# Reading an antibody interface, one mutant at a time

The target, a response regulator transcription factor from Actinomyces israelii, or possibly one domain of it: MGAAARGETVPGVDWAAALDADGDFVKEHLTSTEARVLACYASGATSTAVAQEMGLSPCTVNTYVSRIRDKYRAVGRPVCSRVDLFRRAVEDGLLPCVCCS

The starting antibody Fv: VH: EVQLQESGPSLVKPSQTLSLTCSVTGDSSSISEWSWIRKFPGNKLEYMGYIFLGGLINYHPSLKSRISITRDTSKNQYYLQLNSVTTEDTATYYCARSQLAYWGQGTSVTVSS VL: DIVLTQSPATLSVTPGDSVSLSCRASQSIGDELHWYQQKSHESPRLLIKYASTLHSGIPSRFSGSGSGTDFTLSINSVETEDFGMYFCQQTYSLPDTFGGGTKLEIK

Predicted starting complex, target first:
């Protein structure tokens, strides 16, 4: 899931460029804050950890997650679990695809 | 308390690569956003880009062809590389953490012959 | 890109005055507007997140209000340490952008 967690230098890949190329959903439907919440939450962070990072309350983070799920449902891509959110985040370029790395 | 310090050259010639380092103390959070921001003469701020521990990187569209943001978590260091600089890249460069809640002191970079 | 227009460009006041600084967004950004202060030869510091949430350690004379396109930073009874530049920033649409700033200076 991430070599970066072990203190190694992550190669300077164009994940931001990949996000732009593959992430039409992100550009069209998510705010910049929602994209950050999705990336952190989908990668395994608790609502409390996301809240601390972003200057929000845990309750507000849960509201953002609920909005993100609703936005996915609205385009026919429903999500029910954190694993589903992780898969969507990879599909939309917010997290790296382990198969493509 | 999180503290950030930028380091690197203060003078770079046009067409060269600007390389800056952000050294971080007092923090070990695994989900922090790490950002580079620059302030041009005339007080204009530009959000250059960011990196999360999970690998998400976002670059300002006008920079994405020549910018690289990377890190070495074993050293608590984050790096900015900006290729092919021109005099328009003259600015004070800042690193920041946690959606700009913590800022470094800034390092002034002049691009000139 | 979302443009943030700050007005006035310069605001000259006497310590003790109360002031309001404006930031207008080129489209609705909800409450995703943040305020920073930068004094001469210092780094920016975060004042307000999400339009109205005072950051830890910031004096209560600072407050923020607004939503949508119109946002205000208010300083109740300006102190001499408050002079400097003030910037707004949005996190609604990538790329994140800053306003052009308001200089708060002594009259």
């Amino acid at each position: 899931m991430g070599a970066a967690a072990r203190g190694e230098t992550v190669p300077g890949v164009d994940w931001a460029a990949a996000l732009d190329a593959d992430g039409d959903f992100v550009k069209e439907h998510l705010t910049s804050t929602e994209a950050r919440v999705l990336a952190c939450y989908a990668s395994g962070a608790t609502s409390t950890a996301v809240a601390q990072e972003m200057g929000l309350s845990p309750c507000t983070v849960n509201t953002y997650v609920s909005r993100i799920r609703d936005k996915y449902r609205a385009v026919g891509r429903p999500v029910c679990s954190r694993v589903d959110l992780f898969r969507r985040a990879v599909e939309d370029g917010l997290l790296p695809c382990v198969c493509c790395s | 308390e999180v503290q950030l310090q930028e380091s690197g050259p203060s003078l770079v010639k046009p067409s060269q690569t600007l390389s800056l380092t952000c050294s971080v103390t007092g923090d070990s959070s695994s989900i922090s956003e790490w950002s580079w921001i620059r302030k041009f003469p005339g007080n204009k701020l530009e959000y250059m880009g960011y990196i999360f521990l999970g690998g998400l990187i976002n670059y300002h569209p006008s920079l994405k062809s020549r910018i690289s943001i990377t890190r070495d978590t074993s050293k608590n260091q984050y790096y900015l590389q900006l290729n092919s600089v021109t005099t328009e890249d003259t600015a004070t460069y800042y690193c920041a953490r946690s959606q700009l809640a913590y800022w470094g002191q800034g390092t002034s970079v002049t691009v000139s012959s | 890109d979302i443009v943030l227009t700050q007005s006035p460009a310069t605001l000259s006041v006497t310590p003790g005055d109360s002031v309001s600084l404006s930031c207008r967004a080129s489209q609705s950004i909800g409450d995703e507007l943040h305020w920073y202060q930068q004094k001469s030869h210092e780094s920016p510091r975060l004042l307000i997140k999400y339009a109205s949430t005072l950051h830890s350690g910031i004096p209560s004379r600072f407050s923020g209000s607004g939503s949508g396109t119109d946002f205000t930073l208010s300083i109740n009874s300006v102190e001499t340490e408050d002079f400097g530049m003030y910037f707004c920033q949005q996190t609604y649409s990538l790329p994140d952008t800053f306003g052009g700033g308001t200089k708060l200076e002594i009259k």

The site spans helical residues, including Ser32, Thr33, Arg36, Cys40, Glu53 and Met54, and loop residues such as Thr31, Leu56 and Leu94 to Pro96. Target residues have no prefix, while H: and L: mark the antibody's heavy and light chains, each numbered sequentially. All structures and outcomes here come from computation, not experiment. Each mutant is made from the baseline, the best design so far.

## H:F52M/H:L56M/L:Y50R/L:D96E

What does H:F52M/H:L56M/L:Y50R/L:D96E do to the interaction? Nothing notable is predicted, so the baseline stays. H:Met56 gives up Leu19 but reaches Ala35, Arg36 and Ala39, while H:Met52 loses Cys40 and L:Arg50 drops the tyrosine's hydrogen bond to the Met54 backbone. L:Glu96 preserves the salt bridge to Arg36. Gains and losses may cancel.

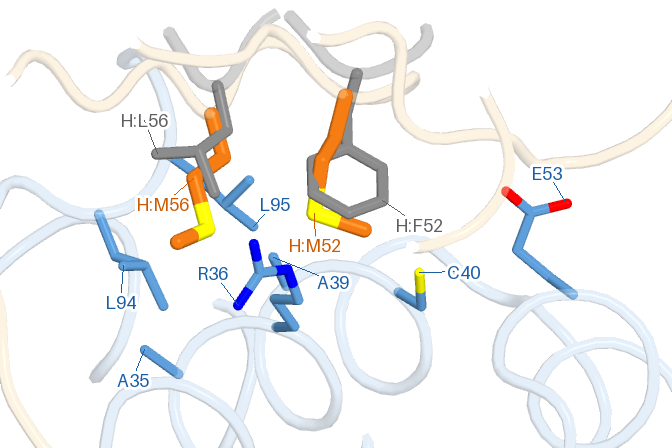
H:L56M and H:F52M near Ala35, Arg36, Ala39 and Cys40, with old side chains gray, new ones orange and target residues blue. Here and below, any dashes link polar atoms that lie close in one sampled model; some don't hold up in repeat predictions, and the text doesn't count them.

## H:G54F/H:A101M

Is H:G54F/H:A101M worth synthesizing for tighter binding? Yes, the prediction improves, and this becomes the baseline. In CDR-H2, H:Phe54 rests against Leu95 and Pro96, which glycine only grazed. In CDR-H3, H:Met101 reaches Glu53 and Met54. Larger hydrophobic side chains plausibly bury more surface, but the pose also shifts, and neither substitution can claim the gain alone.

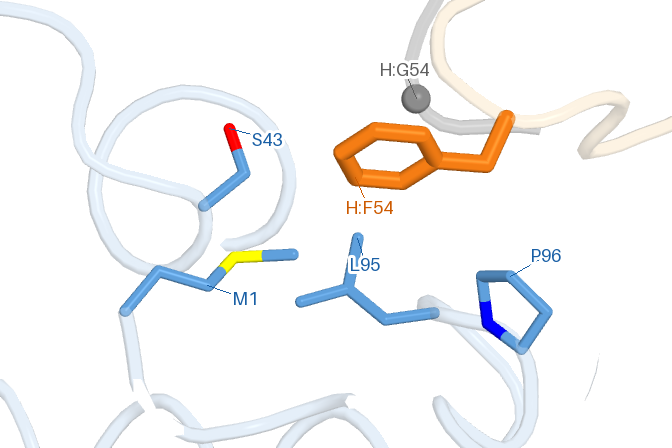
H:G54F beside Leu95 and Pro96.

## H:E33L

How does H:E33L affect recognition? Predicted recognition improves, and we carry it forward. H:Leu33 in CDR-H1 gives up the salt bridge to Arg36, keeping the packing there and the backbone hydrogen bond to Glu53. The pose shifts, and H:Gln99 now hydrogen-bonds to Arg36. Perhaps burying a carboxylate near acidic Glu53 cost more than the bridge repaid.

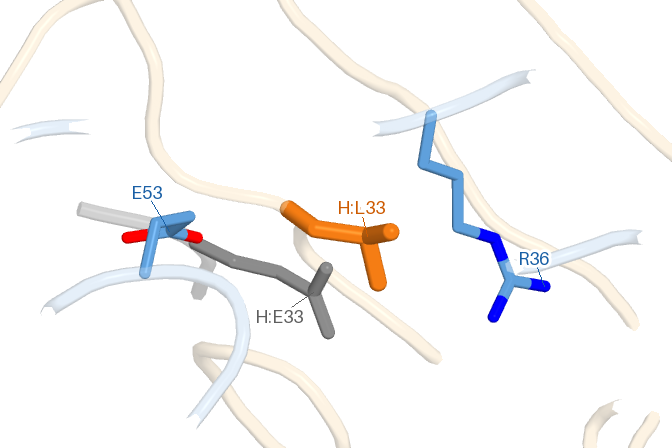
H:E33L between Arg36 and Glu53.

## H:L33R/H:Y50Q/H:S98Y/L:Y50M

What happens with H:L33R/H:Y50Q/H:S98Y/L:Y50M? The predicted interaction loosens sharply, and we discard the mutant. No reliable pose emerges, so we can only reason from the old contacts. Arginine replaces a leucine beside positive Arg36, tyrosine replaces the small serine bonded to Glu53, and the rings against Arg36 and Leu56 disappear.

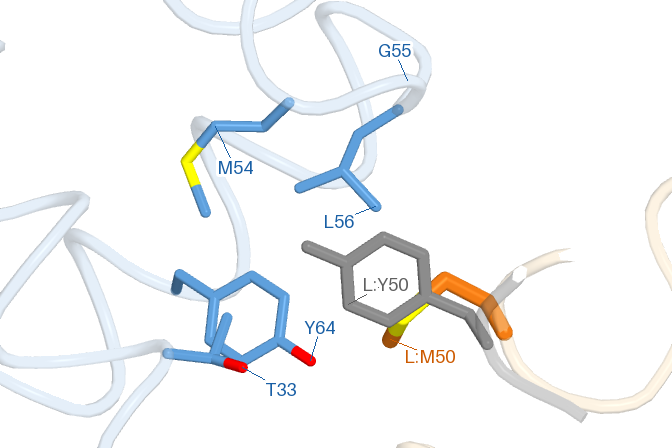
L:Y50M near Thr33, Met54 and Leu56.

## H:I31P/H:N58G/L:E32R/L:Y50W

Would H:I31P/H:N58G/L:E32R/L:Y50W be worth making? No, it is predicted to bind far worse, again without a trustworthy pose. In the baseline, which stays, H:Ile31 touches Cys40 and Ala49, L:Glu32 hydrogen-bonds to Thr31 and Thr33, and L:Tyr50 bonds to the Met54 backbone. Charge reversal, a bulkier ring or altered loop flexibility could each contribute.

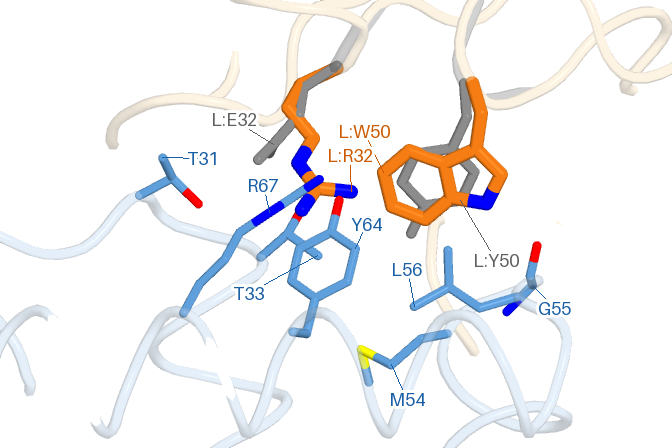
L:Y50W and L:E32R, laid onto the earlier design's pose, near Thr31, Thr33 and Met54.

## H:S30L/H:Y50S/H:F54S/L:Y50S

How well does H:S30L/H:Y50S/H:F54S/L:Y50S recognise the target? Predicted recognition suffers badly, so it is dropped. H:Ser50 loses Arg36, and L:Ser50 loses Thr33 and Met54 and hardly reaches Leu56. H:Ser54 trades Pro96 for Leu95 and a hydrogen bond to the Leu94 backbone. Shrinking several rings together probably leaves too much surface uncovered.

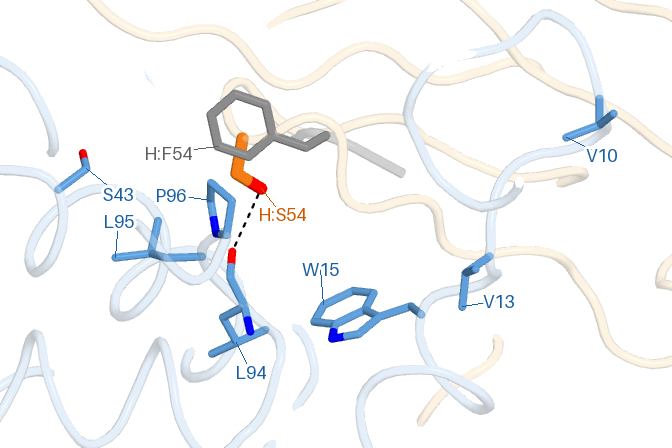
H:F54S near Leu94, Leu95 and Pro96.

## H:F54Y

What does H:F54Y do to the interaction? In the prediction it simply holds, and we keep phenylalanine. The tyrosine lies against Thr9 instead of Pro96, suggesting that this position has more than one acceptable resting place.

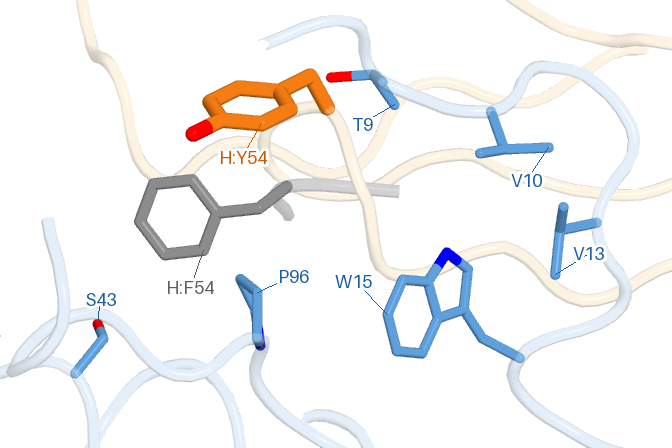
H:F54Y near Thr9 and Pro96.

## L:L94W

Is L:L94W a candidate for tighter binding? Yes, it is predicted to bind better and becomes the baseline. In CDR-L3, L:Trp94 keeps the backbone hydrogen bond to Ser32 but loses the leucine's packing against Leu19 and Ser32. The contacts do not explain this gain.

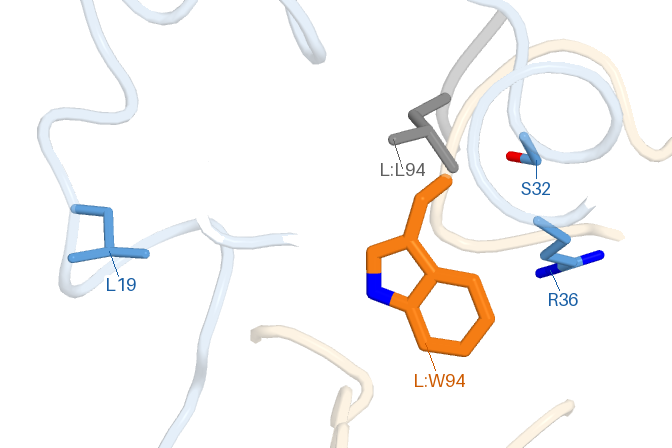
L:L94W near Leu19, Ser32 and Arg36.

## H:L33I/H:L56Y

Does H:L33I/H:L56Y change recognition? It looks essentially the same in the model, so the baseline stands. H:Ile33 adds packing against Arg36, Cys40 and Glu53, while H:Tyr56 touches Leu94 as leucine did. The pose shifts, and hydrogen bonds from H:Gln99 to Thr33 and L:Trp94 to Ser32 vanish, possibly offsetting the gains.

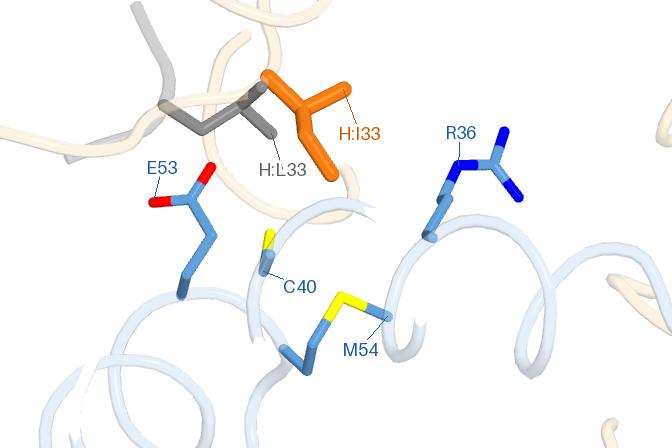
H:L33I among Arg36, Cys40 and Glu53.

## H:Y59K/L:Y50H

What does H:Y59K/L:Y50H do at the interface? It loosens the predicted interaction and is set aside. In CDR-L2, L:Tyr50 covers Thr33, Gly55 and Leu56 and bonds to the Met54 backbone, whereas the shorter histidine keeps only Leu56. Neither residue at H:59 makes steady contact, so the light-chain substitution is the likelier cause.

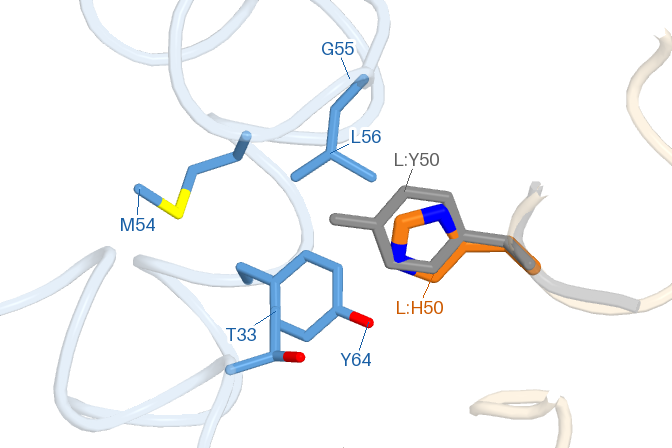
L:Y50H near Thr33, Met54, Gly55 and Leu56.

## H:I57V/H:Y59A/L:Y50R/L:S93Y

Should we synthesize H:I57V/H:Y59A/L:Y50R/L:S93Y? No, predicted binding is far worse. L:Arg50 keeps Leu56 and bonds to Tyr64, but loses Thr33, Met54 and Gly55 and approaches the like charge of Arg67. The other positions have little or no contact. Repulsion may contribute, yet our first mutant tolerated this same arginine, so context seems to matter.

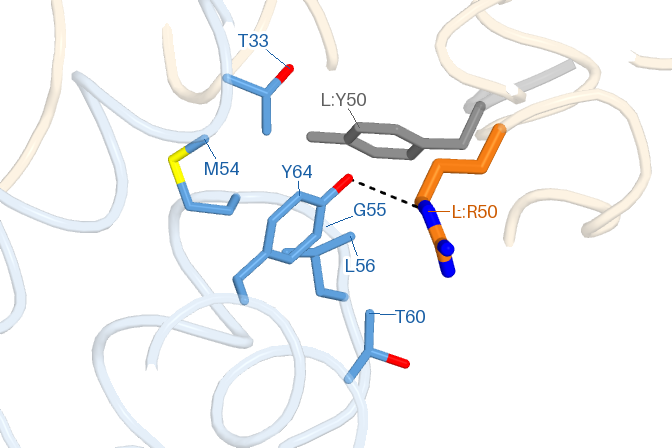
L:Y50R near Met54, Leu56 and Tyr64.

## H:F52L/H:F54L

What becomes of recognition with H:F52L/H:F54L? It is predicted to stay about level, and both phenylalanines remain. H:Leu52 keeps Cys40 but loses Arg36, and H:Leu54 loses Pro96. A new salt bridge from H:Arg97 to Glu53 may compensate. These ring contacts therefore appear dispensable.

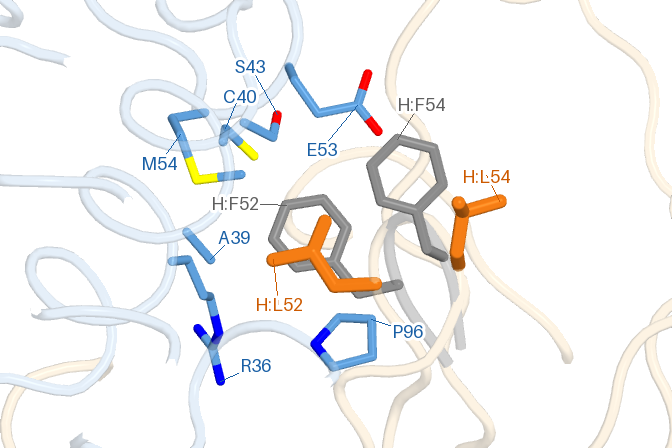
H:F52L and H:F54L near Arg36, Cys40 and Pro96.

## H:Y50L/H:L53V/H:N58R/H:Y59F

Does H:Y50L/H:L53V/H:N58R/H:Y59F tighten or loosen the interaction? Neither, by prediction, so nothing is carried forward. As the pose shifts, H:Arg58 forms a salt bridge with Asp22, and H:Phe59 meets Ala16 and Asp20. Meanwhile the smaller H:Leu50 only brushes Arg36, and H:Val53 loses Ala39 and Cys40. New peripheral contacts seem merely to replace central ones.

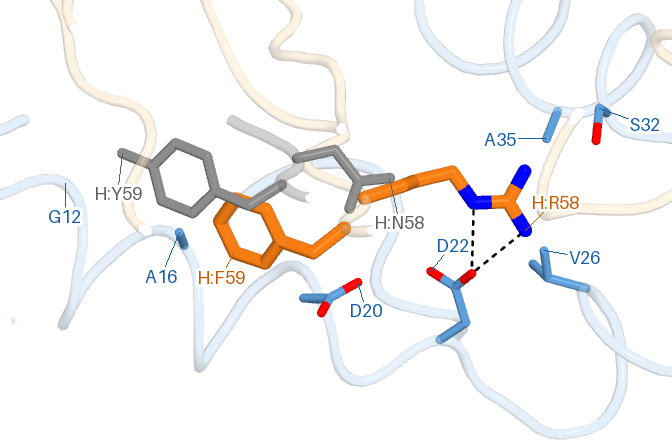
H:N58R and H:Y59F near Ala16, Asp20 and Asp22.

## L:T91S/L:Y92F

Is L:T91S/L:Y92F worth making for affinity? Probably not, as predicted binding is unchanged and the baseline stays. These CDR-L3 residues hold Ser32 and Thr33 largely through backbone hydrogen bonds, which survive. Serine retains a hydroxyl for Thr33, and phenylalanine retains a ring for Thr31.

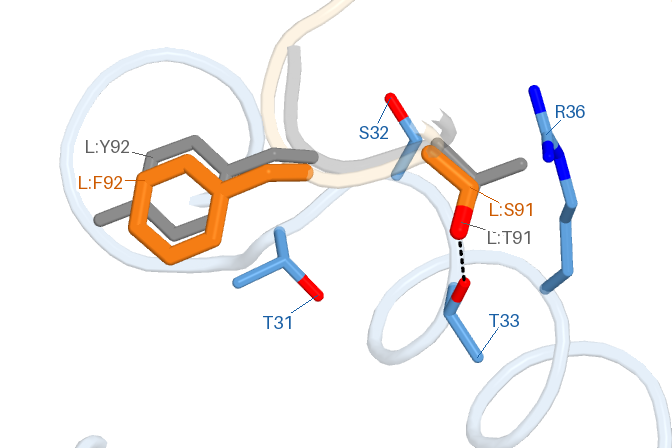
L:T91S and L:Y92F along Thr31, Ser32 and Thr33.

## H:I57R/H:Y59N/H:S98L/L:Y92F

How does recognition fare with H:I57R/H:Y59N/H:S98L/L:Y92F? It suffers greatly in the prediction, and we discard the mutant. H:Leu98 has no hydroxyl to offer Glu53, the pose shifts, and neighbouring H:Gln99 loses its bonds to Thr33 and Arg36. L:Phe92 keeps its contacts, while H:Arg57 and H:Asn59 make almost none. H:S98L is the leading suspect, though never tested alone.

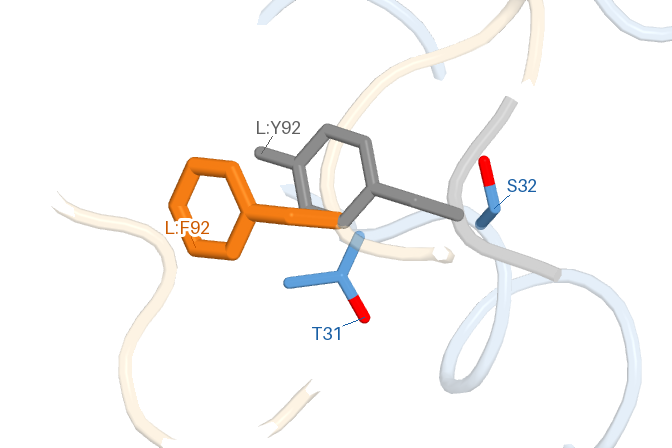
L:Y92F beside Thr31 and Ser32.

## H:F52L

What does H:F52L do by itself? The predicted interaction holds, and the baseline is unchanged. Leucine again keeps Cys40 and releases Arg36, while H:Leu33 picks up Met54. A smaller hydrophobic side chain appears sufficient here.

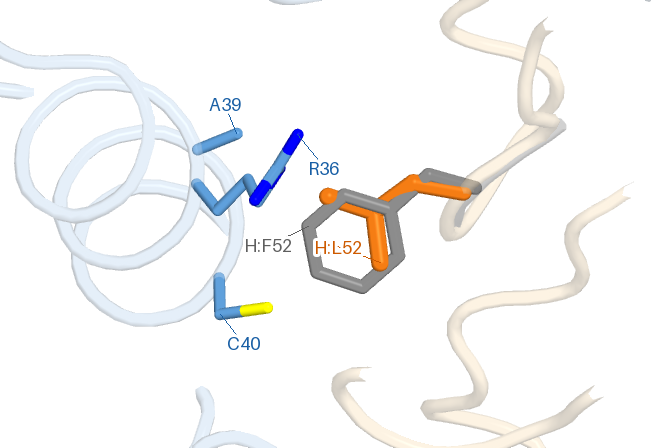
H:F52L near Arg36 and Cys40, with the old binder laid onto the new pose.

## H:S29K/H:I31Y/H:W34D/H:L56Y

Does H:S29K/H:I31Y/H:W34D/H:L56Y merit synthesis? Yes, it is predicted to bind better, and we adopt it. H:Lys29 forms a salt bridge with Glu53, and H:Tyr56 extends beyond Leu94 to Ala35, Arg36 and Ala39. H:Tyr31 gives up Cys40 and Ala49, and H:34 has no steady contact before or after. The new charge pair and broader packing plausibly help, but H:L56Y also appeared in a neutral mutant, so credit stays with the group.

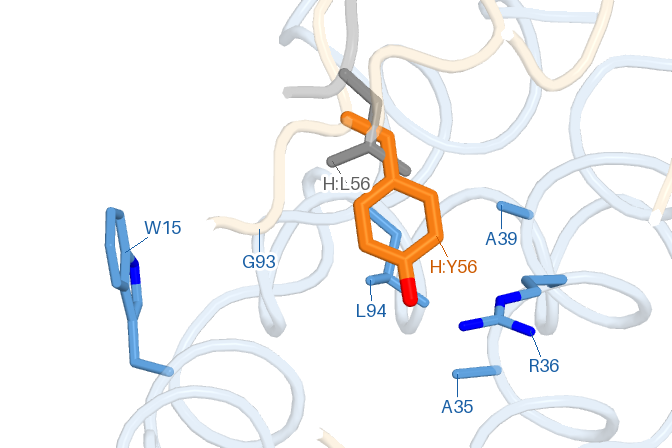
H:L56Y against Ala35, Arg36, Ala39 and Leu94.

## The design as a whole

The best design carries H:S29K/H:I31Y/H:E33L/H:W34D/H:G54F/H:L56Y/H:A101M/L:L94W. It has a confidently modelled interface and is predicted to bind far better than the start.

Its sequence: VH: EVQLQESGPSLVKPSQTLSLTCSVTGDSKSYSLDSWIRKFPGNKLEYMGYIFLFGYINYHPSLKSRISITRDTSKNQYYLQLNSVTTEDTATYYCARSQLMYWGQGTSVTVSS VL: DIVLTQSPATLSVTPGDSVSLSCRASQSIGDELHWYQQKSHESPRLLIKYASTLHSGIPSRFSGSGSGTDFTLSINSVETEDFGMYFCQQTYSWPDTFGGGTKLEIK

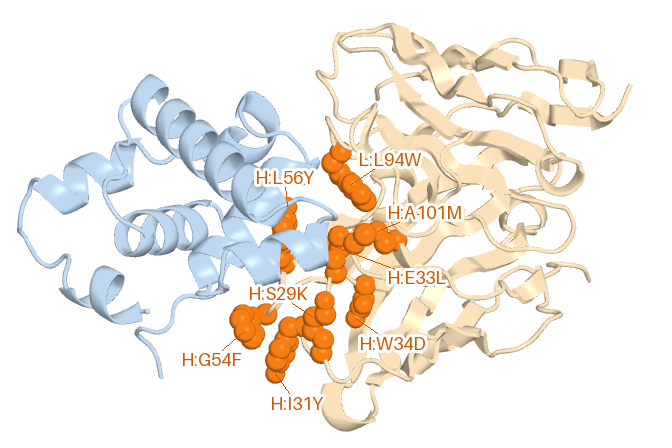
The final complex, with the target pale blue, the binder pale orange and side chains that differ from the start as orange spheres.

## What does this target want?

At Thr31 to Thr33, the predictions favor a hydrogen-bond network built from L:Glu32, the CDR-L3 backbone and a small hydroxyl side chain at L:91. They also favor tryptophan at L:94, for reasons that remain unclear.

Around Arg36, they favor an acid at L:96 and glutamine at H:99, with leucine or isoleucine in place of glutamate at H:33. Sizeable hydrophobic or aromatic residues at H:50, H:52, H:53, H:54 and H:56 cover the surface from Arg36 through Cys40 to Leu94 and Pro96, with some freedom in their exact shape. Glu53 suits polar partners, H:Ser98 and probably H:Lys29, while L:Tyr50 and H:Met101 cover the stretch from Met54 to Leu56.

The predictions argue against bulk at H:98, small or polar replacements at H:50, and arginine at H:33 or L:32. Replacing L:Tyr50 is also risky, since all but one mutant doing so fared worse. Each of these warnings comes from combined substitutions, so none is established for a single position.